# Reading a minibinder interface on a Hamiltonella PAS domain

A phenylalanine projects from a helix of the target, a PAS domain-containing protein from Hamiltonella, with acidic residues on one side and an exposed strand edge nearby. A minibinder of 74 residues covers this site with two strands and a helix.

Target sequence: MSQMHFNPKDISNQIIYHLTPHPHPHHIRDKVSRYLYMNPAMAELLNVPKGVPVEGKRLSEIKTDTSEFFEGIKKQEERVIQKETAVSLLITANFGKENRLQPYIFDIHPFFDETGQLVGTLAEARQCQFFSLLDYIQGKSPKTLGSFDEREIKVL

Starting binder sequence: MKKKFIFAIEDGYLDIIKIKLDPELMTLEESEAILGVFRFVQDAVNSNPKFSDENRKEVSDLVDYATKMVNDKQ

The predicted pose of the binder on its target:
């Protein structure tokens, strides 16, 4: 099987082709938390200003509602890289076109190139659904409301 | 803006990175949503013995805070 080898600046075209139309937000950052790639769903989620390229920048260098969390996020990404383990970030902030206060889960994993070299982190985000106080009193759970997949519920 | 928070969570690991909540700037609906999030985290932490008792106390305090915030708006 042919192996397409790219330097760290050139993420595999096949990964880009899969992630670009993906409905869930994704980004890839390097080992110092600078963006290597962000799919359209993530740019929309974060309300990245139009015409602002993100490649090479850190979250603190673009204007989003979560940019102030960059130093804390960077420390978590350092942990992901050092321990080669995943972490989930539960973030409540203003997200999406409606700029509405809502919770998202960002799963962050070590990202390896085709040679097996660790080059940074890959993140996927999903919206969390919360149930109202009435739903909670009636015994409904986050799983019955369908906002988490089974993996997210088990790891939380 | 005082309506945001971020937690890092994995199996047996909880880090409360930042919480920026101002009850005076939140509606009842927003406060109930925040309570729901904190109770969801509490359920996950309490159901998994790998989390420390310190983690359980931290989350219990957050749930108590959000509960008071909701109650004060009724």
């Amino acid at each position: 099987m042919s192996q397409m080898h790219f330097n760290p600046k050139d993420i595999s075209n096949q990964i880009i082709y899969h992630l670009t139309p993906h409905p869930h937000p994704h980004h890839i950052r390097d080992k110092v938390s600078r963006y290597l790639y962000m799919n359209p769903a993530m740019a929309e989620l974060l309300n990245v200003p139009k015409g602002v390229p993100v490649e090479g920048k850190r979250l603190s260098e673009i204007k989003t509602d979560t940019s102030e969390f960059f130093e804390g996020i960077k420390k978590q990404e350092e942990r992901v890289i050092q321990k080669e383990t995943a972490v989930s970030l539960l973030i409540t902030a203003n997200f999406g076109k409606e700029n509405r206060l809502q919770p998202y889960i960002f799963d962050i994993h070590p990202f390896f190139d085709e040679t097996g070299q660790l080059v940074g982190t890959l993140a996927e985000a999903r919206q969390c659904q919360f149930f109202s106080l009435l739903d909670y009193i009636q015994g409904k759970s986050p799983k019955t409301l369908g906002s988490f997949d089974e993996r997210e519920i088990k790891v939380l | 803006m005082k309506k945001k928070f971020i937690f890092a969570i994995e199996d047996g690991y909880l880090d409360i990175i930042k919480i920026k909540l101002d009850p005076e700037l939140m509606t009842l609906e927003e406060s109930e949503a925040i309570l729901g999030v904190f109770r969801f985290v509490q359920d996950a932490v309490n159901s998994n013995p790998k989390f420390s008792d310190e983690n359980r106390k931290e989350v219990s305090d957050l749930v108590d805070y959000a509960t008071k915030m909701v109650n004060d708006k009724q």

All structures here are computed, and every verdict on binding comes from prediction rather than measurement. Each variant makes one mutation in the template, the best binder so far.

## The paired strands and the target helix

The binder's first strand pairs with the backbone of target Ser88, Leu90 and Thr92. The mutation I6A, in the middle of that binder strand, leaves predicted binding about the same. Ile6 rests against target Phe69, Ile73 and Ile91, and alanine keeps Phe69 and Ile91 while losing Ile73. That contact seems dispensable here, and the starting design remains the template.

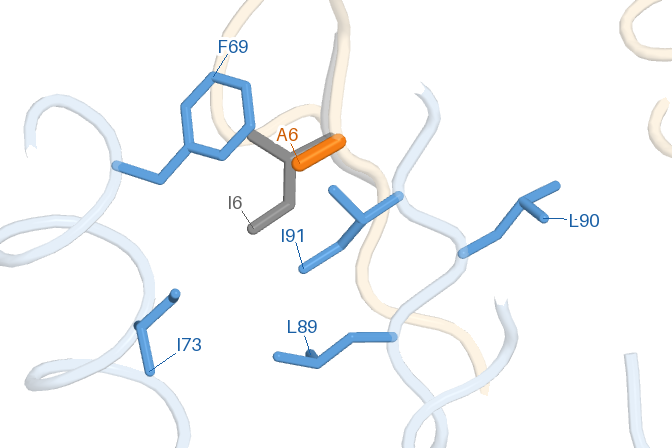
I6A beside target Phe69, Ile73 and Ile91, with the old side chain gray, the new one orange and target residues blue. In every panel, a dashed line is a polar contact in that particular model; the description keeps to bonds found in a majority of the models.

K4Q, earlier in the strand, is predicted to bind far more weakly. Lys4 forms salt bridges with target Asp65 and Glu68, hydrogen bonds to the Asp65 backbone, and lies along Phe69 and Ala93. Glutamine keeps the hydrogen bond and the nonpolar neighbors, so the missing charge is the likely cost. A new bridge from binder Lys18 to Glu68 does not make up for it.

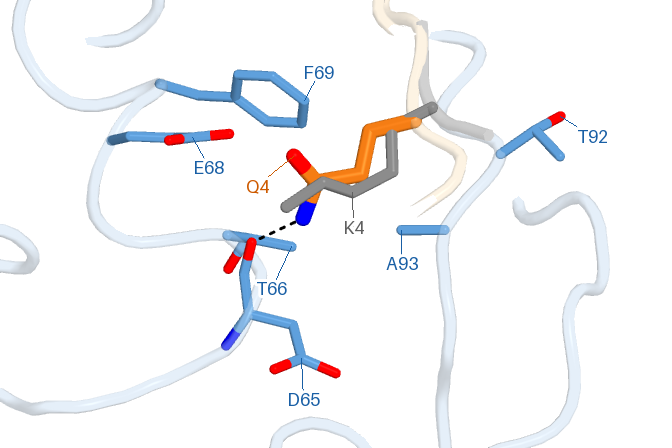
K4Q with target Asp65, Glu68, Phe69 and Ala93.

On the second strand, I17S ranks far worse. Ile17 covers target Gly72 and Gln76, whereas the serine variant cannot be placed reliably. Glycine leaves a hollow on a helix surface, which a bulky nonpolar side chain probably fills better than a small polar one.

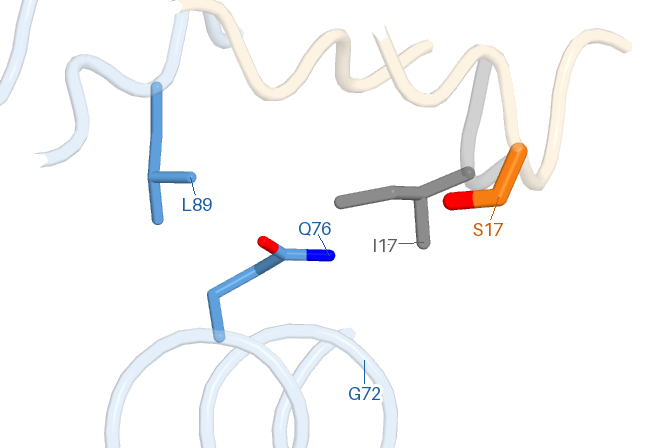
I17S with target Gly72, Gln76 and Leu89.

K4N comes out far behind in the prediction. Asparagine hydrogen bonds to target Glu68 and still meets Phe69, but gives up lysine's salt bridges and its contact with Ala93. With both neutral amides faring poorly, the position appears to need positive charge, perhaps with length as well.

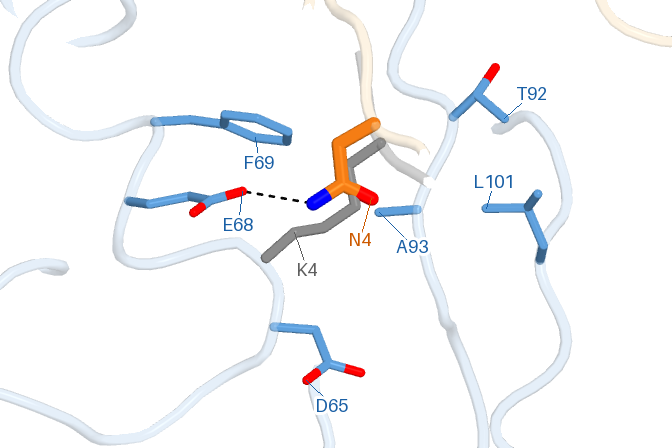
K4N with target Asp65, Glu68, Phe69 and Ala93.

I6M is predicted to weaken binding. Methionine retains all of isoleucine's partners and adds target Gly72. Touching more residues need not mean fitting better, and a flexible chain may cost more to hold in place.

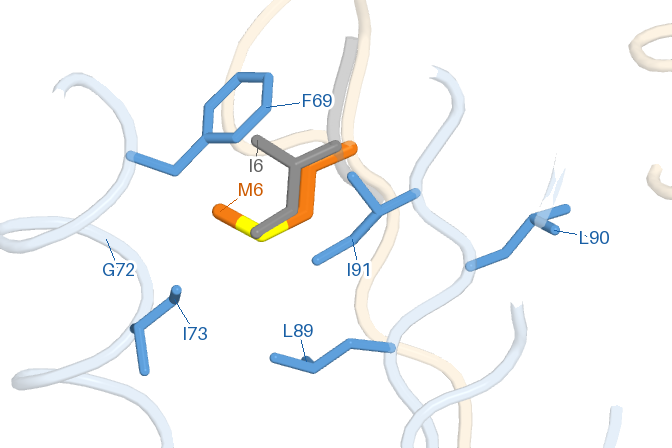
I6M with target Phe69, Gly72, Ile73 and Ile91.

With I6Y, the design ranks far worse. Isoleucine's contacts with target Phe69, Ile73 and Ile91 give way to an uncertain binding arrangement. A rigid ring with a polar tip is probably too large for this nonpolar space between helix and strand.

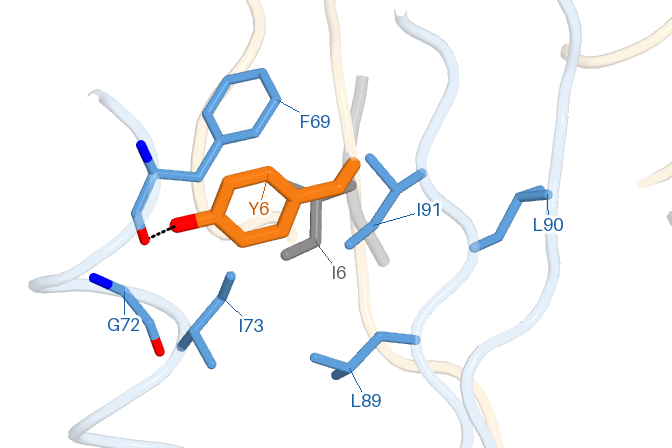
I6Y with target Phe69, Gly72, Ile73 and Ile91.

## Around target Gln76 and Arg79

E10W, at the end of the first strand, is predicted to bind worse. Glu10 only grazes target Thr85, Ala86 and Val155, while tryptophan settles against Val87. Meanwhile, binder Tyr13 moves its hydrogen bond from target Gln76 to Arg79. That exchange, or the removal of an acid near an arginine, may outweigh the added packing.

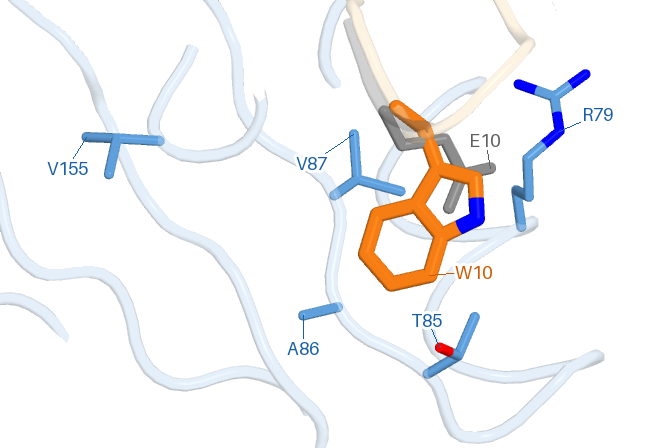
E10W with target Arg79, Thr85, Ala86 and Val87.

D15A, on the second strand, is predicted to weaken binding greatly. Asp15 hydrogen bonds to target Gln76, which alanine hardly reaches. A methyl group cannot accept a hydrogen bond from glutamine's amide, so the result suggests that this polar contact matters.

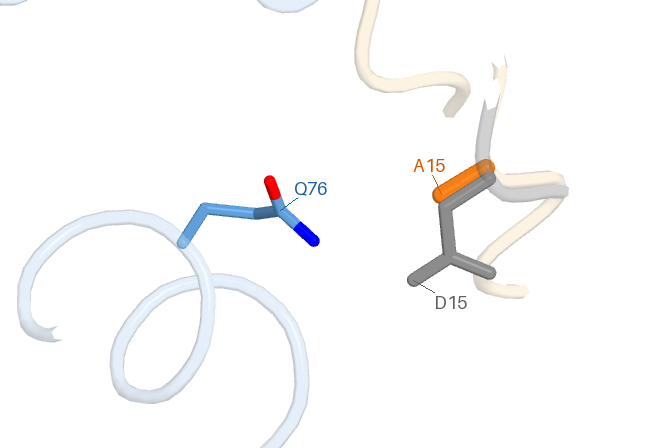
D15A with target Gln76.

## The binder helix and the target strand

In the binder's first helix, V41K ranks far worse. Val41 has only marginal contact with target Leu90, yet the lysine variant yields no dependable model of the complex. A long, charged side chain may be hard to accommodate beside that leucine, or it may disturb the binder's own fold.

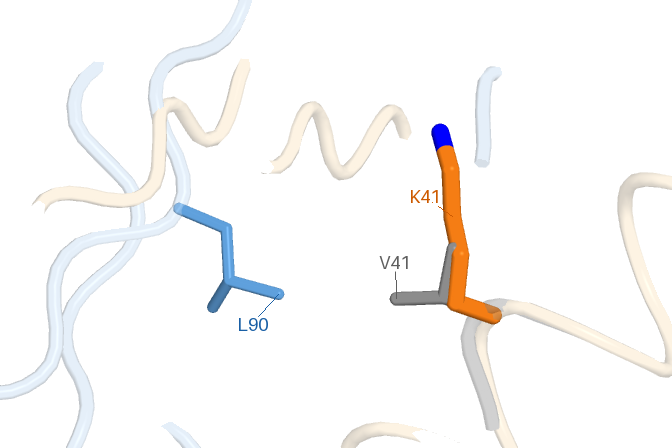
V41K near target Leu90, with the variant laid onto the template's pose.

I34A, in the same helix, is predicted to bind more tightly. Ile34 just brushes target Thr92, and alanine has no consistent target partner. Binder Lys3 also loses its packing with target Leu101, as does Lys4 with Asp65, so the contacts do not explain the gain. Ala34 is carried forward in the template.

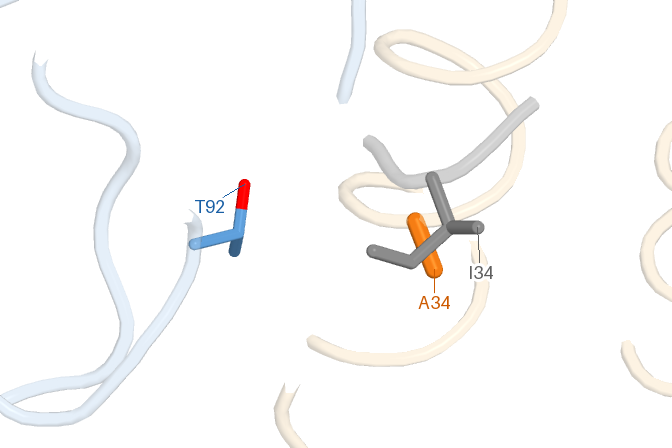
I34A with target Thr92.

## Along the first strand

F7H puts the design far behind this template in the prediction. Phe7 pairs with target Leu90 through the backbone, and in the starting design it also lies against that leucine. With histidine, the binder's placement becomes uncertain. Histidine could make the same backbone bond, which points to its smaller, more polar ring as the cause.

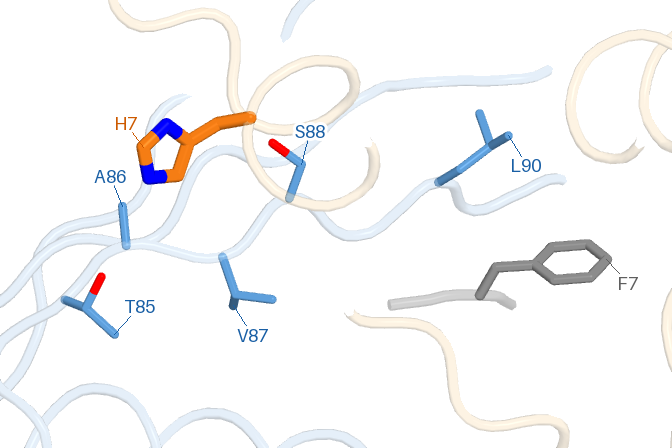
F7H near target Val87, Ser88 and Leu90, with the variant laid onto the template's pose.

I6Y, now made alongside Ala34, is predicted to bind far more weakly. Isoleucine still sits among target Phe69, Ile73 and Ile91, and tyrosine again leaves no trustworthy arrangement. The smaller helix residue apparently makes no room for the ring.

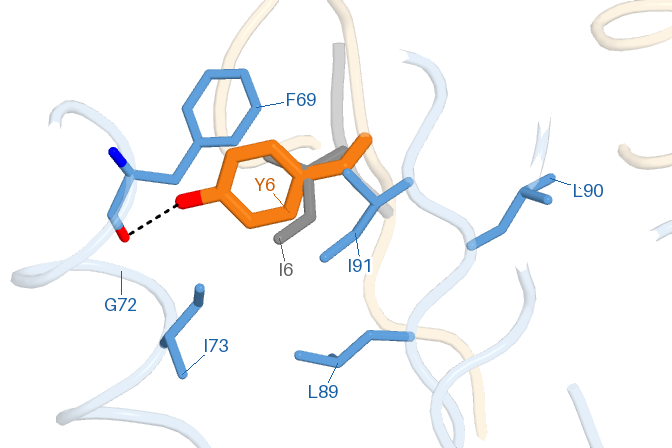
I6Y among target Phe69, Ile73, Leu89 and Ile91.

I6V ranks far worse. Valine keeps target Phe69 and Ile91 but loses Ile73, the binder shifts, and its Lys20 no longer lies against target Glu68. Shortening alone cannot explain this, because alanine also loses Ile73 and is tolerated on the starting template. The shift or the different template may account for the contrast.

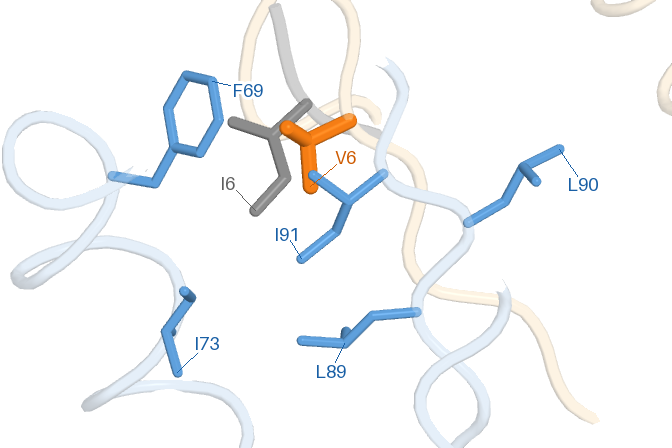
I6V with target Phe69, Ile73 and Ile91.

E10L is predicted to bind much worse. In the current template, Glu10 forms a salt bridge with target Arg79, whereas leucine merely skims Ala86 and Tyr136. The binder moves, losing the packing of its Tyr13 with target Gln76 and its Val37 with target Leu90. Taken with E10W, this suggests that an acid suits the position better than a hydrophobic group.

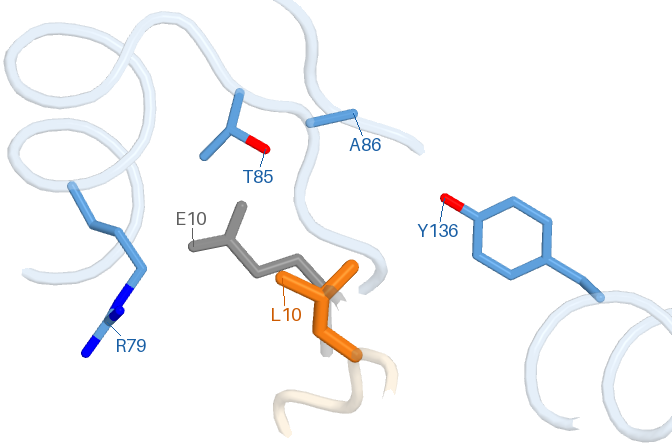
E10L with target Arg79, Ala86 and Tyr136.

## The rim of the interface

At the binder's N-terminus, M1S comes out ahead in the prediction. Methionine makes only faint contact with target Asp65 and Glu68, and serine does the same while also approaching Asn94. A small polar residue may suit these polar surroundings, though such light contacts give no firm explanation. Ser1 joins Ala34 in the template.

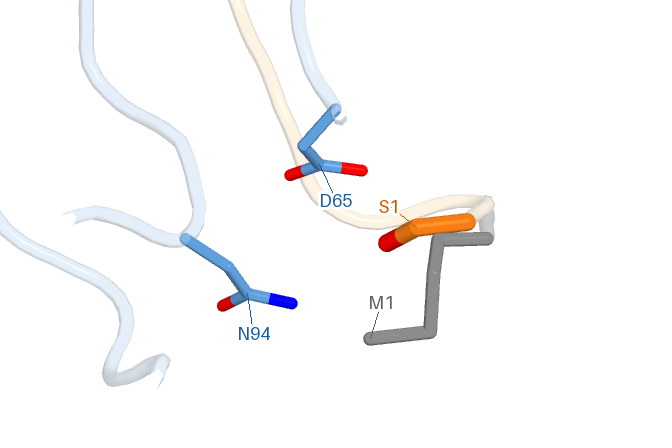
M1S with target Asp65 and Asn94.

E32K, in the first helix, ranks about level with the template. Glu32 has no lasting contact with the target, and lysine only just reaches target Leu133. The charge reversal probably lies too far out to matter, and the template keeps Glu32.

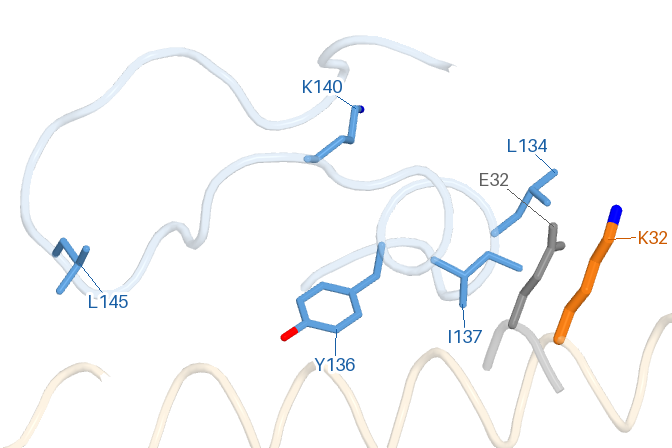
E32K with target Leu134, Tyr136, Ile137 and Lys140.

## The pocket beside target Phe69

I6F is predicted to weaken binding sharply. Phenylalanine adds target Gly72 and Leu89 to isoleucine's partners, but the binder is displaced. Its Lys4, Tyr13 and Glu30 lose their packing with target Glu68, Gln76 and Leu101, respectively. The ring seems to gain local contact at the expense of the wider interface.

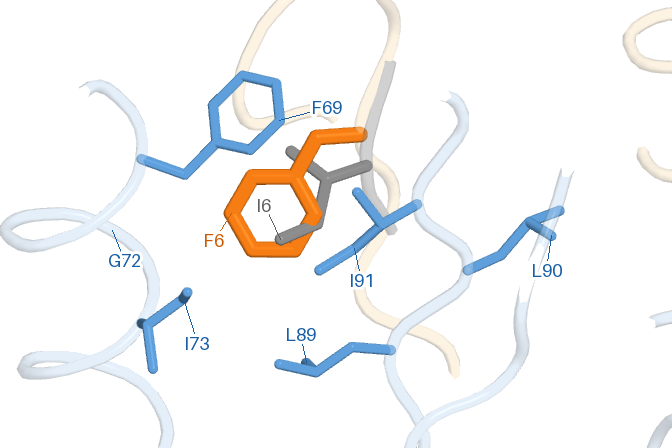
I6F with target Phe69, Gly72, Ile73, Leu89 and Ile91.

F7H, on the template carrying Ser1 and Ala34, ranks far worse. Phe7 holds its backbone pairing with target Leu90, while the histidine variant again has no well-defined position on the target. The repeat supports a preference for a nonpolar ring, which may help hold the binder's strand in place.

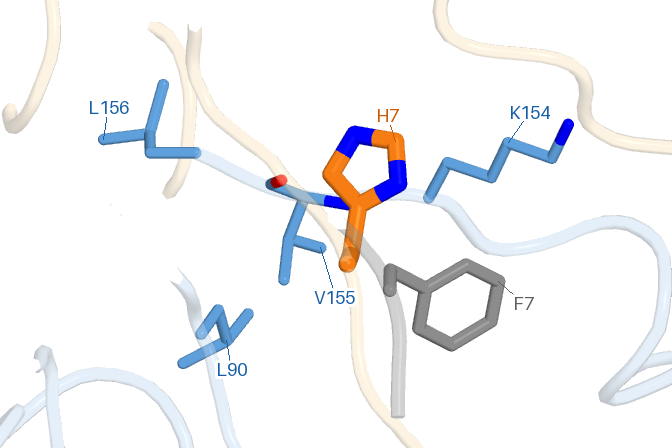
F7H with target Leu90, Lys154, Val155 and Leu156.

I6L comes out far behind in the prediction. Leucine keeps target Phe69 and Ile91 but trades Ile73 for Leu89, and the binder changes position. Since leucine and isoleucine are the same size, the difference probably lies in where the side chain branches.

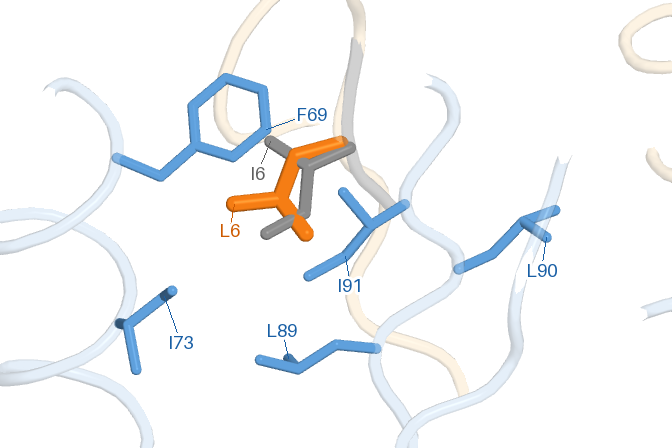
I6L near target Phe69, Ile73, Leu89 and Ile91, with the old binder laid onto the new pose.

## The interface as a whole

The best design carries M1S and I34A. It ranks far better than the start, and its interface is modelled with confidence.

Final binder sequence: SKKKFIFAIEDGYLDIIKIKLDPELMTLEESEAALGVFRFVQDAVNSNPKFSDENRKEVSDLVDYATKMVNDKQ

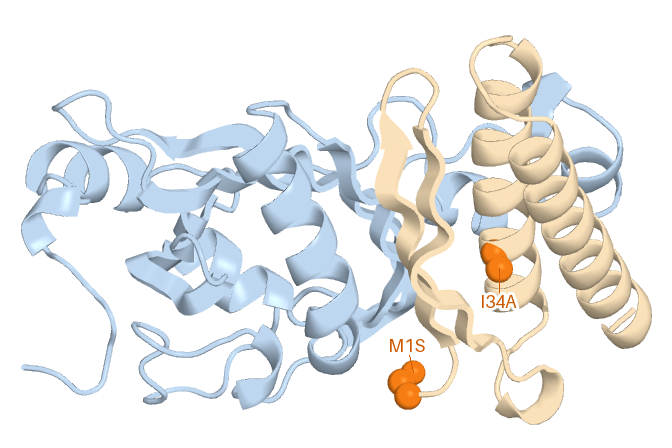
The whole final complex, with the target pale blue, the binder pale orange and the side chains changed by M1S and I34A as orange spheres.

The predictions favor a binder that extends the target's sheet, with Phe5, Phe7 and Ile9 pairing to the backbone of target Thr92, Leu90 and Ser88. Position 7 does much better with phenylalanine than histidine. At position 6, nothing tried outranks isoleucine against target Phe69, Ile73 and Ile91. Alanine ties on the starting template, methionine falls behind, and valine, leucine, phenylalanine and tyrosine fall far behind.

Around that strand, the predictions favor matched chemistry: binder Lys4 for target Asp65 and Glu68, Glu10 for target Arg79, Asp15 for target Gln76, and nonpolar Ile17 over target Gly72. They argue against removing those charges, putting serine at position 17, or placing lysine at position 41 near target Leu90. At binder positions 1 and 34, which scarcely meet the target, they favor serine and alanine, respectively, over the larger hydrophobic residues these replace.